# Reading an antibody interface on a DUF4286 family protein

The surface this antibody covers is mostly helical and rich in charged side chains, with loops at its edges. It belongs to a bacterial DUF4286 family protein, and the binder is an Fv, a pair of heavy and light variable domains. All structures and binding outcomes here are computed, and none has been tested by experiment.

Target sequence: MSSQTVIWTVGINCQTEDEDKFNAWYDDVHVPMLLQGNFVKKVTRFKLAEETYHVGTVTQACPTYLTIYEFDNQARFEAWMNSPARIEAGEDKTKTWGDKVYDVQWATRYNLTNTWNG

Starting design: VH: EVQLVESGGGLVQPGRSLRLSCTASGFNLGLRYIDWVRQAPGKGLEWVAEIRNRGHKYHTEYAESVKGRFTISRDDSKSIVYLQMNSLRTEDTALYYCTRLVLTYDSFGNEQMKFVWGKGTTVTVSS VL: DIQMTQSPSSVSASVGDRVTITCRASQSIGSALNWYQQKPGKAPKLLIYKASNLVSGVPSRFSGSGSGTDFTLTISSLQPEDFASYFCQQMFSTRWTFGGGTKVEME

Modelled complex:
């Protein structure tokens, strides 16, 4: 059975006073821990530049940070969910931050439907 | 089974030293934080020290009451965390636990938290 | 360090009673508050984390509420196995601090 690429997207807001510390930890500790065990194909982080276009009434602002985790297929994602790598990264996050610094606005999974190369 | 076992407690005189061990089994110690928490007889719980995982380069933290006297360290190859206690005082008398955070995630991604504790090891500091 | 003030220090209660225990933090800790049960000679057992999340396997008669500085643990109908000491703990800081404890004892 053919398997399709899956992404896990996490939208995060962070308190301004802790932003530099949060980003340093995320880049230097959190992502390296999540990558162990070779479940995750790729991790990309983005910072909101601006909300250029709105349709209808905007009820919630976009989160400041977006992290995209890419997996080769659903099976790799599911194996990651309870993997030692994900569990230890979650334990580290909880020990380091608790509720102190940031809140997750969303965490959602998407399946690849099509790809176009420019 | 995830398990922690403390050892090395005993009766010592004030000013002397003692080294406690926290022996881990059922998990990879190098990937985990370990905390020491103590409880004086008939009293509440007091956090003592923490050693972080390899990702944090084994960073350590100490309660102010023990800073400068106690040193936490680890030997991941033996699956042991140590608490070196120097210049012991009578107020260090307590049952010493080691503990670690445990998380699991269900199929919906919901987080579940618990802690694993050892049974503790008793330190008595008296003349 | 963040101070945790827990009250009452003890409660005399009967099976079936509603028991309420409070914990106050010296500064806002958001929802980073845990509740533990401890029986004599045993290690603490986590009941509730992040103020209101019930640990799997803990009876539903236990509940937690609050945020910021004021937190409450409630036992809706006390059972014989619930006679124990209870402690709050903040995890807002890596330097944990605990409340002084509440002993729930049989009347």
């Amino acid at each position: 059975m053919s398997s399709q690429t899956v992404i896990w997207t996490v939208g995060i807001n962070c308190q301004t006073e802790d932003e530099d510390k949060f980003n340093a930890w995320y880049d230097d500790v959190h992502v390296p821990m999540l990558l162990q065990g070779n479940f995750v194909k790729k991790v990309t982080r983005f910072k909101l530049a601006e909300e250029t276009y709105h349709v209808g009434t905007v009820t919630q602002a976009c989160p400041t940070y977006l992290t995209i985790y890419e997996f080769d297929n659903q099976a790799r994602f599911e194996a990651w969910m309870n993997s030692p790598a994900r569990i230890e990264a979650g334990e580290d996050k909880t020990k380091t931050w608790g509720d102190k610094v940031y809140d997750v606005q969303w965490a959602t999974r998407y399946n690849l439907t099509n790809t176009w190369n420019g | 089974e995830v398990q922690l076992v403390e050892s090395g407690g005993g009766l010592v005189q004030p000013g002397r030293s003692l080294r406690l061990s926290c022996t881990a089994s059922g998990f990879n110690l190098g990937l985990r934080y370990i905390d020491w928490v103590r409880q004086a007889p008939g009293k509440g719980l007091e956090w003592v020290a923490e050693i972080r995982n390899r990702g944090h380069k084994y960073h350590t933290e100490y309660a102010e009451s023990v800073k400068g006297r106690f040193t936490i360290s680890r030997d991941d190859s033996k699956s042991i965390v140590y608490l070196q206690m120097n210049s012991l005082r009578t107020e260090d008398t307590a049952l010493y636990y080691c503990t670690r955070l445990v998380l699991t995630y269900d199929s919906f991604g919901n987080e579940q938290m618990k802690f694993v504790w050892g049974k503790g090891t008793t330190v008595t500091v008296s003349s | 360090d963040i101070q945790m003030t827990q009250s009452p220090s003890s409660v005399s209660a009967s099976v079936g009673d509603r028991v309420t225990i409070t914990c106050r933090a010296s500064q806002s800790i958001g929802s980073a508050l845990n509740w533990y049960q401890q029986k004599p000679g045993k290690a603490p057992k986590l009941l509730i984390y992040k103020a209101s999340n019930l640990v799997s396997g803990v009876p539903s008669r236990f509940s937690g509420s609050g945020s910021g500085t004021d937190f409450t643990l409630t036992i809706s109908s006390l059972q014989p196995e619930d006679f124990a000491s209870y402690f709050c703990q903040q995890m807002f800081s890596t330097r944990w601090t605990f409340g002084g404890g509440t002993k729930v004892e049989m009347e």

Numbering runs sequentially along each chain. At the start, heavy R32 and R100 form salt bridges with target E91, while heavy D35 and E50 pair with target K95. Heavy L101, L103 and Y105 lie along the same helix. Each trial makes a swap in the reference, meaning the best design so far.

## 1. Heavy L31N

Heavy L31, in CDR-H1, rests against target E88. Can the L31N variant out-bind the reference?

Result: Yes, it is predicted to, and it becomes the reference. Asparagine keeps the contact with target E88, reaches M33, and hydrogen-bonds to Q36 and E88. Its amide probably suits these polar neighbours better than leucine's hydrocarbon does.

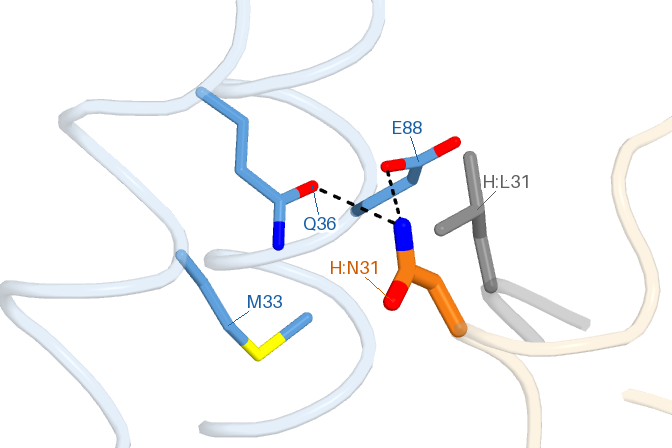
Heavy L31N, with the old side chain in gray, the new one in orange, and target M33, Q36 and E88 in blue. Only one of the repeated predictions is pictured each time, with dashes for its possible hydrogen bonds; the text counts only contacts that most of the models share.

## 2. Light G30Y

Light G30, in CDR-L1, has no consistent contact with the target. In which direction does G30Y push binding?

Result: Nowhere; predicted binding stays about level, and the reference stands. Tyrosine only grazes target Q15 and K100, while heavy Y33 loses its packing against target D92. The ring seems to bury too little surface to help.

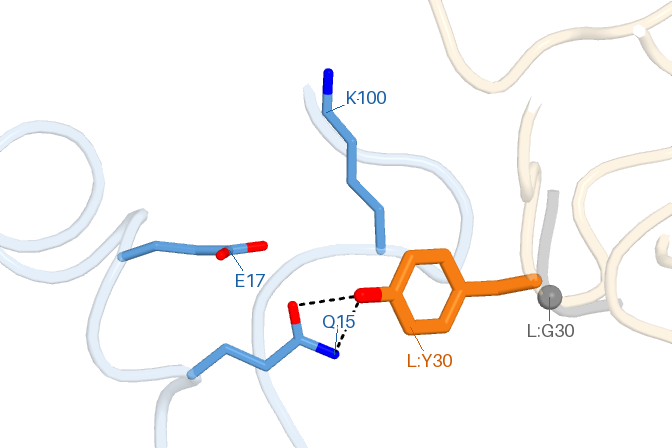
Light G30Y with target Q15, E17 and K100.

## 3. Light S31H

Light S31, also in CDR-L1, brushes target D99 in a loop. Is the S31H variant a stronger binder than the reference?

Result: No, it is modelled as roughly equivalent and is not kept. A hydrogen bond involving the backbone forms with target D99, but heavy Y105 loses its packing against target I87. The gain and loss may offset each other.

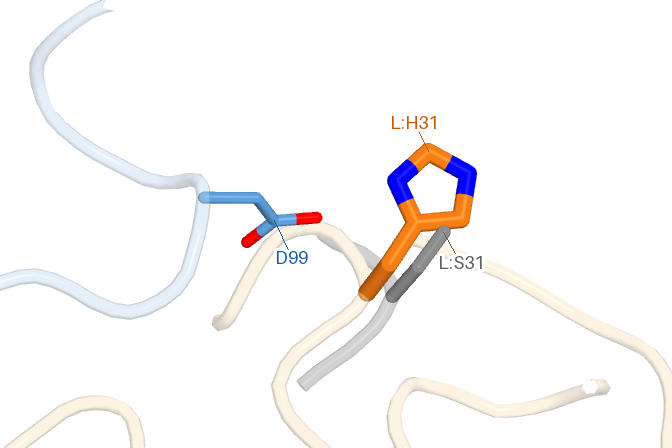
Light S31H with target D99.

## 4. Light S31K

The reference still has light S31, in faint contact with acidic target D99. Can the positively charged S31K variant out-bind it?

Result: No, the prediction is a tie, so serine stays. Lysine skims target D99 without forming a salt bridge, and heavy Y33 no longer nestles against target D92. Together with histidine, this suggests that the side chain here matters little.

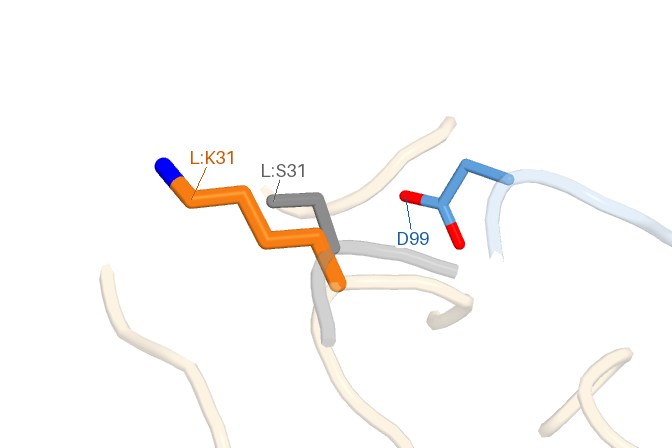
Light S31K with target D99.

## 5. Heavy H56Q

Heavy H56, in CDR-H2, leans on target V29 and hydrogen-bonds to target D92 and T96. Which way does H56Q move binding?

Result: Downward, by prediction, so histidine remains. Glutamine makes the same contacts, which therefore do not explain the drop. Perhaps the rigid ring holds that arrangement more readily than a flexible side chain does.

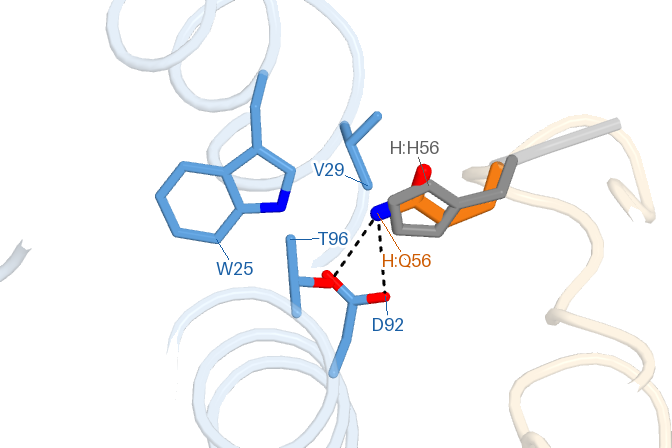
Heavy H56Q with target W25, V29, D92 and T96.

## 6. Heavy H56T

Threonine is shorter than heavy H56, which spans target V29, D92 and T96, and it branches near the backbone. Is the H56T variant stronger than the reference?

Result: No, it is predicted to be far weaker and is set aside. The modelled complex is too uncertain for its contacts to be read. With glutamine also falling short, the site plausibly depends on both the reach and the shape of histidine.

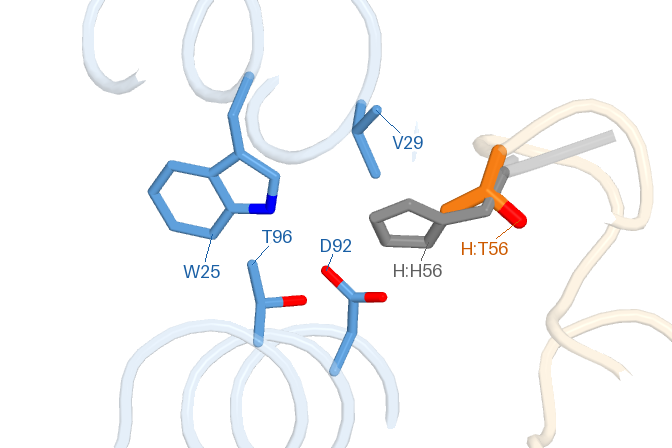
Heavy H56T with target W25, V29, D92 and T96.

## 7. Light T94E

Light T94, in CDR-L3, sits just within reach of target K95 and T96. Can the T94E variant out-bind the reference?

Result: No, they come out about even in the model, and threonine stays. Glutamate finds no lasting contact with the target. Target K95 already has heavy D35 and E50 as partners, which may leave little role for another acid.

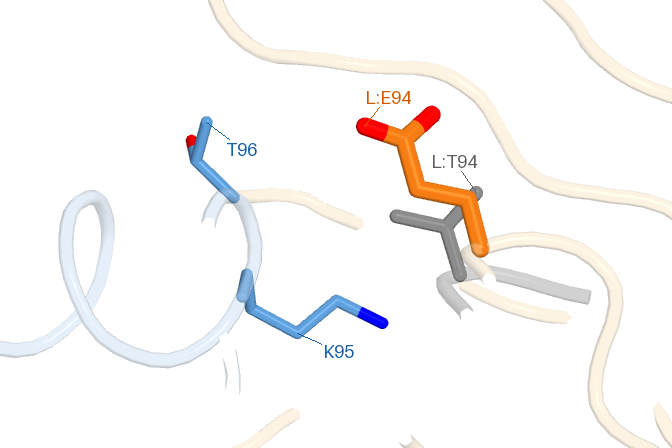
Light T94E with target K95 and T96.

## 8. Light K50Q

Light K50, in CDR-L2, makes glancing contact with target D99. In which direction does K50Q push binding?

Result: Neither way to any clear degree, as computed, and the reference is unchanged. Glutamine lightly brushes target G98 and D99. Removing the positive charge has no apparent cost, suggesting that lysine gains little from the nearby acid.

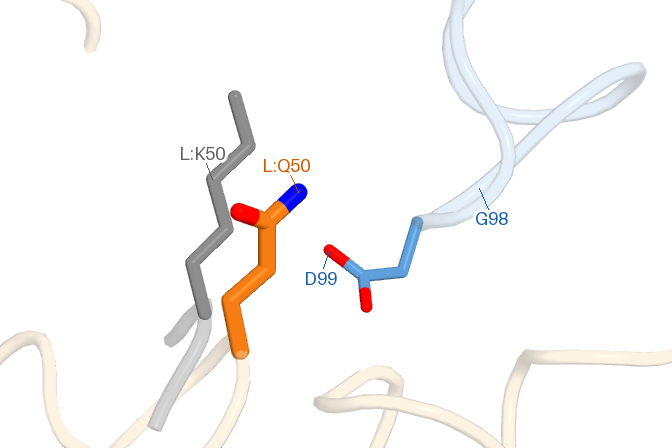
Light K50Q with target G98 and D99.

## 9. Heavy Y33F

Heavy Y33, in CDR-H1, lies against target D92 and K95 and hydrogen-bonds to D92 and T96. Is the Y33F variant, which lacks the hydroxyl, a stronger binder than the reference?

Result: Yes, it is predicted to be stronger, and the reference now carries heavy L31N+Y33F. Phenylalanine retains only the packing against target K95, a contact that light W96 loses. These losses do not explain the improvement. One possibility is that the hydroxyl's bonds fail to repay the cost of shedding water.

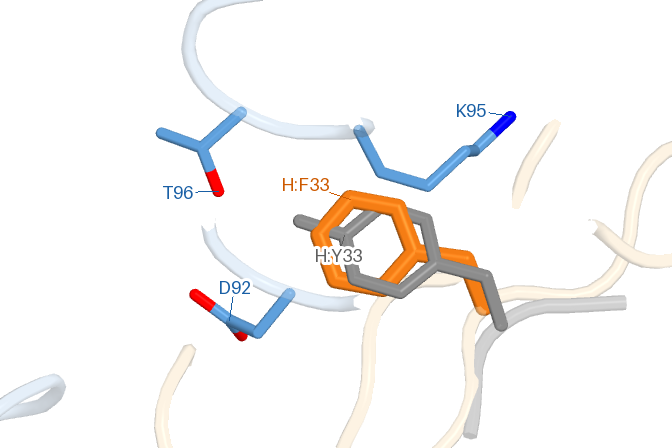
Heavy Y33F with target D92, K95 and T96.

## 10. Heavy N53D

Heavy N53, in CDR-H2, hydrogen-bonds to target D92. Can the N53D variant, with a side chain of nearly the same shape, out-bind the reference?

Result: No, its predicted binding falls far short, and asparagine is retained. No reliable bound arrangement emerges. The likely cause is that aspartate replaces a hydrogen-bond donor with a negative charge beside acidic target D92.

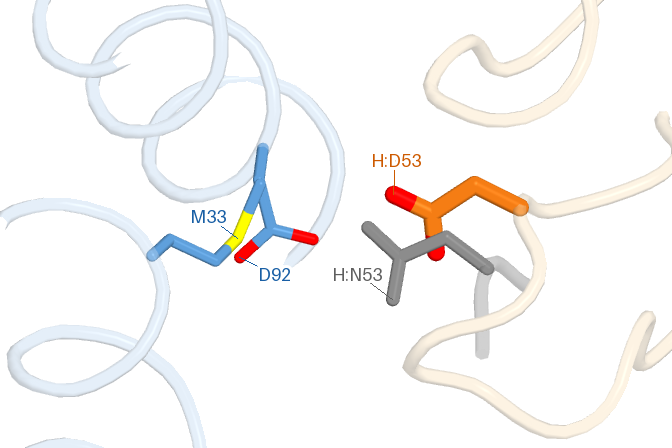
Heavy N53D with target M33 and D92.

## 11. Light A32L

Light A32, in CDR-L1, is linked to target D99 by a backbone hydrogen bond. Which way does A32L move binding?

Result: Nowhere much, according to the model, so alanine stays. Leucine rests against target D99, and the hydrogen bond disappears. This looks like an even trade, since a charged loop residue offers little hydrophobic surface.

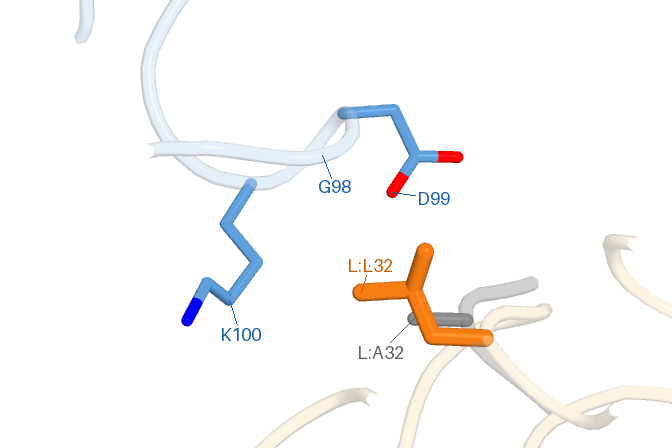
Light A32L with target G98, D99 and K100.

## 12. Heavy G55F

Heavy G55, in CDR-H2, has no side chain and only just meets target V29. Is the G55F variant stronger than the reference?

Result: Yes, stronger by prediction, and G55F joins the reference. The ring settles against target P32, M33 and Q36. Heavy R54 gains a hydrogen bond to target Q36 and heavy R32 gains packing against target E91, while heavy N31 gives up target M33. Covering the nonpolar proline and methionine probably drives the improvement.

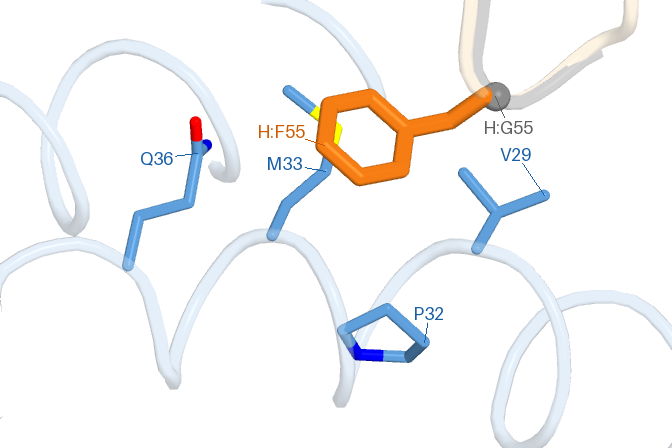
Heavy G55F with target V29, P32, M33 and Q36.

## 13. Heavy R100D

Heavy R100, at the base of CDR-H3, forms a salt bridge with target E91. Can the charge-reversed R100D variant out-bind the reference?

Result: No, it is expected to bind more weakly, so arginine remains. Aspartate pairs with target K95 instead, and heavy E50 loses its own bridge to that lysine. Heavy R32 also loses packing against target E88 and E91. The new acid appears to compete for a partner already served.

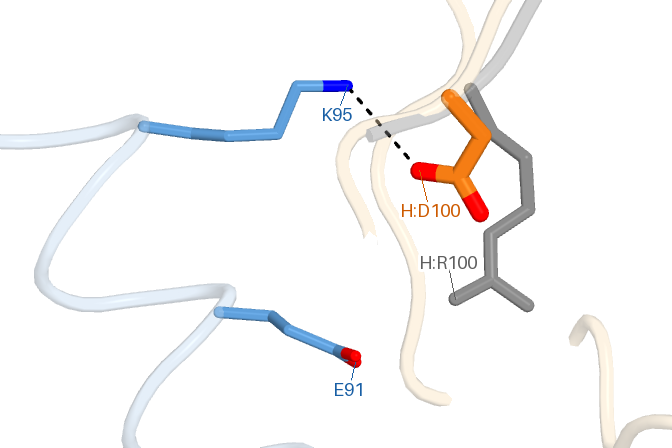
Heavy R100D with target E91 and K95.

## 14. Light F92Y

Light F92, in CDR-L3, lies alongside target K100. In which direction does F92Y push binding?

Result: Predicted binding stays about where it is, and phenylalanine is kept. Tyrosine meets target K100 in the same way, suggesting that the ring supplies the contact and the hydroxyl adds little.

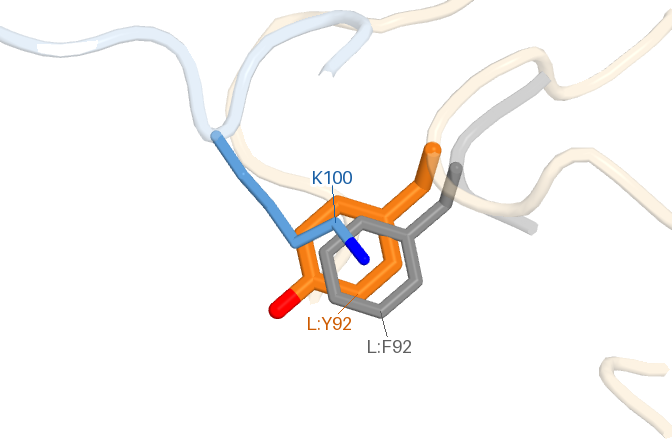
Light F92Y with target K100.

## The best design and what this target wants

The highest-ranked design carries heavy L31N+Y33F+G55F with the light chain unchanged. It is predicted to bind far better than the start, and its interface is modelled with confidence.

Final design: VH: EVQLVESGGGLVQPGRSLRLSCTASGFNLGNRFIDWVRQAPGKGLEWVAEIRNRFHKYHTEYAESVKGRFTISRDDSKSIVYLQMNSLRTEDTALYYCTRLVLTYDSFGNEQMKFVWGKGTTVTVSS VL: DIQMTQSPSSVSASVGDRVTITCRASQSIGSALNWYQQKPGKAPKLLIYKASNLVSGVPSRFSGSGSGTDFTLTISSLQPEDFASYFCQQMFSTRWTFGGGTKVEME

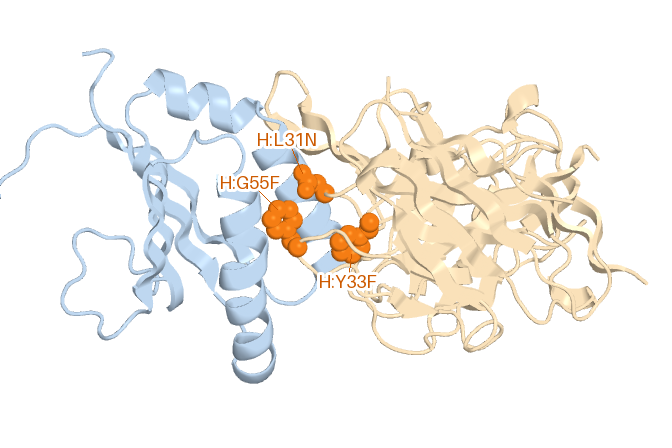
The whole final complex, with the target in pale blue, the binder in pale orange, and side chains that differ from the start as orange spheres.

The predictions favor an interface carried mainly by the heavy chain. They prefer a small amide at heavy 31 for target Q36 and E88, a ring without a hydroxyl at heavy 33 against target K95, and an aromatic side chain at heavy 55 over target P32 and M33. Around target D92, they favor keeping the neutral donor heavy N53 and the ring of heavy H56.

The best model also matches charges, with heavy R32 and R100 facing the target's glutamates and heavy D35 and E50 facing target K95. Heavy L101, L103 and Y105 cover that helix, though of these charged and packing residues only heavy R100 is varied here. Either ring tried at light 92 serves against target K100, and the other light-chain swaps make little predicted difference.

The predictions argue against acids at heavy 53 or 100, and against glutamine or threonine at heavy 56. They favor side chains that suit their immediate neighbours in shape and charge, and they do not reliably reward an extra hydrogen bond.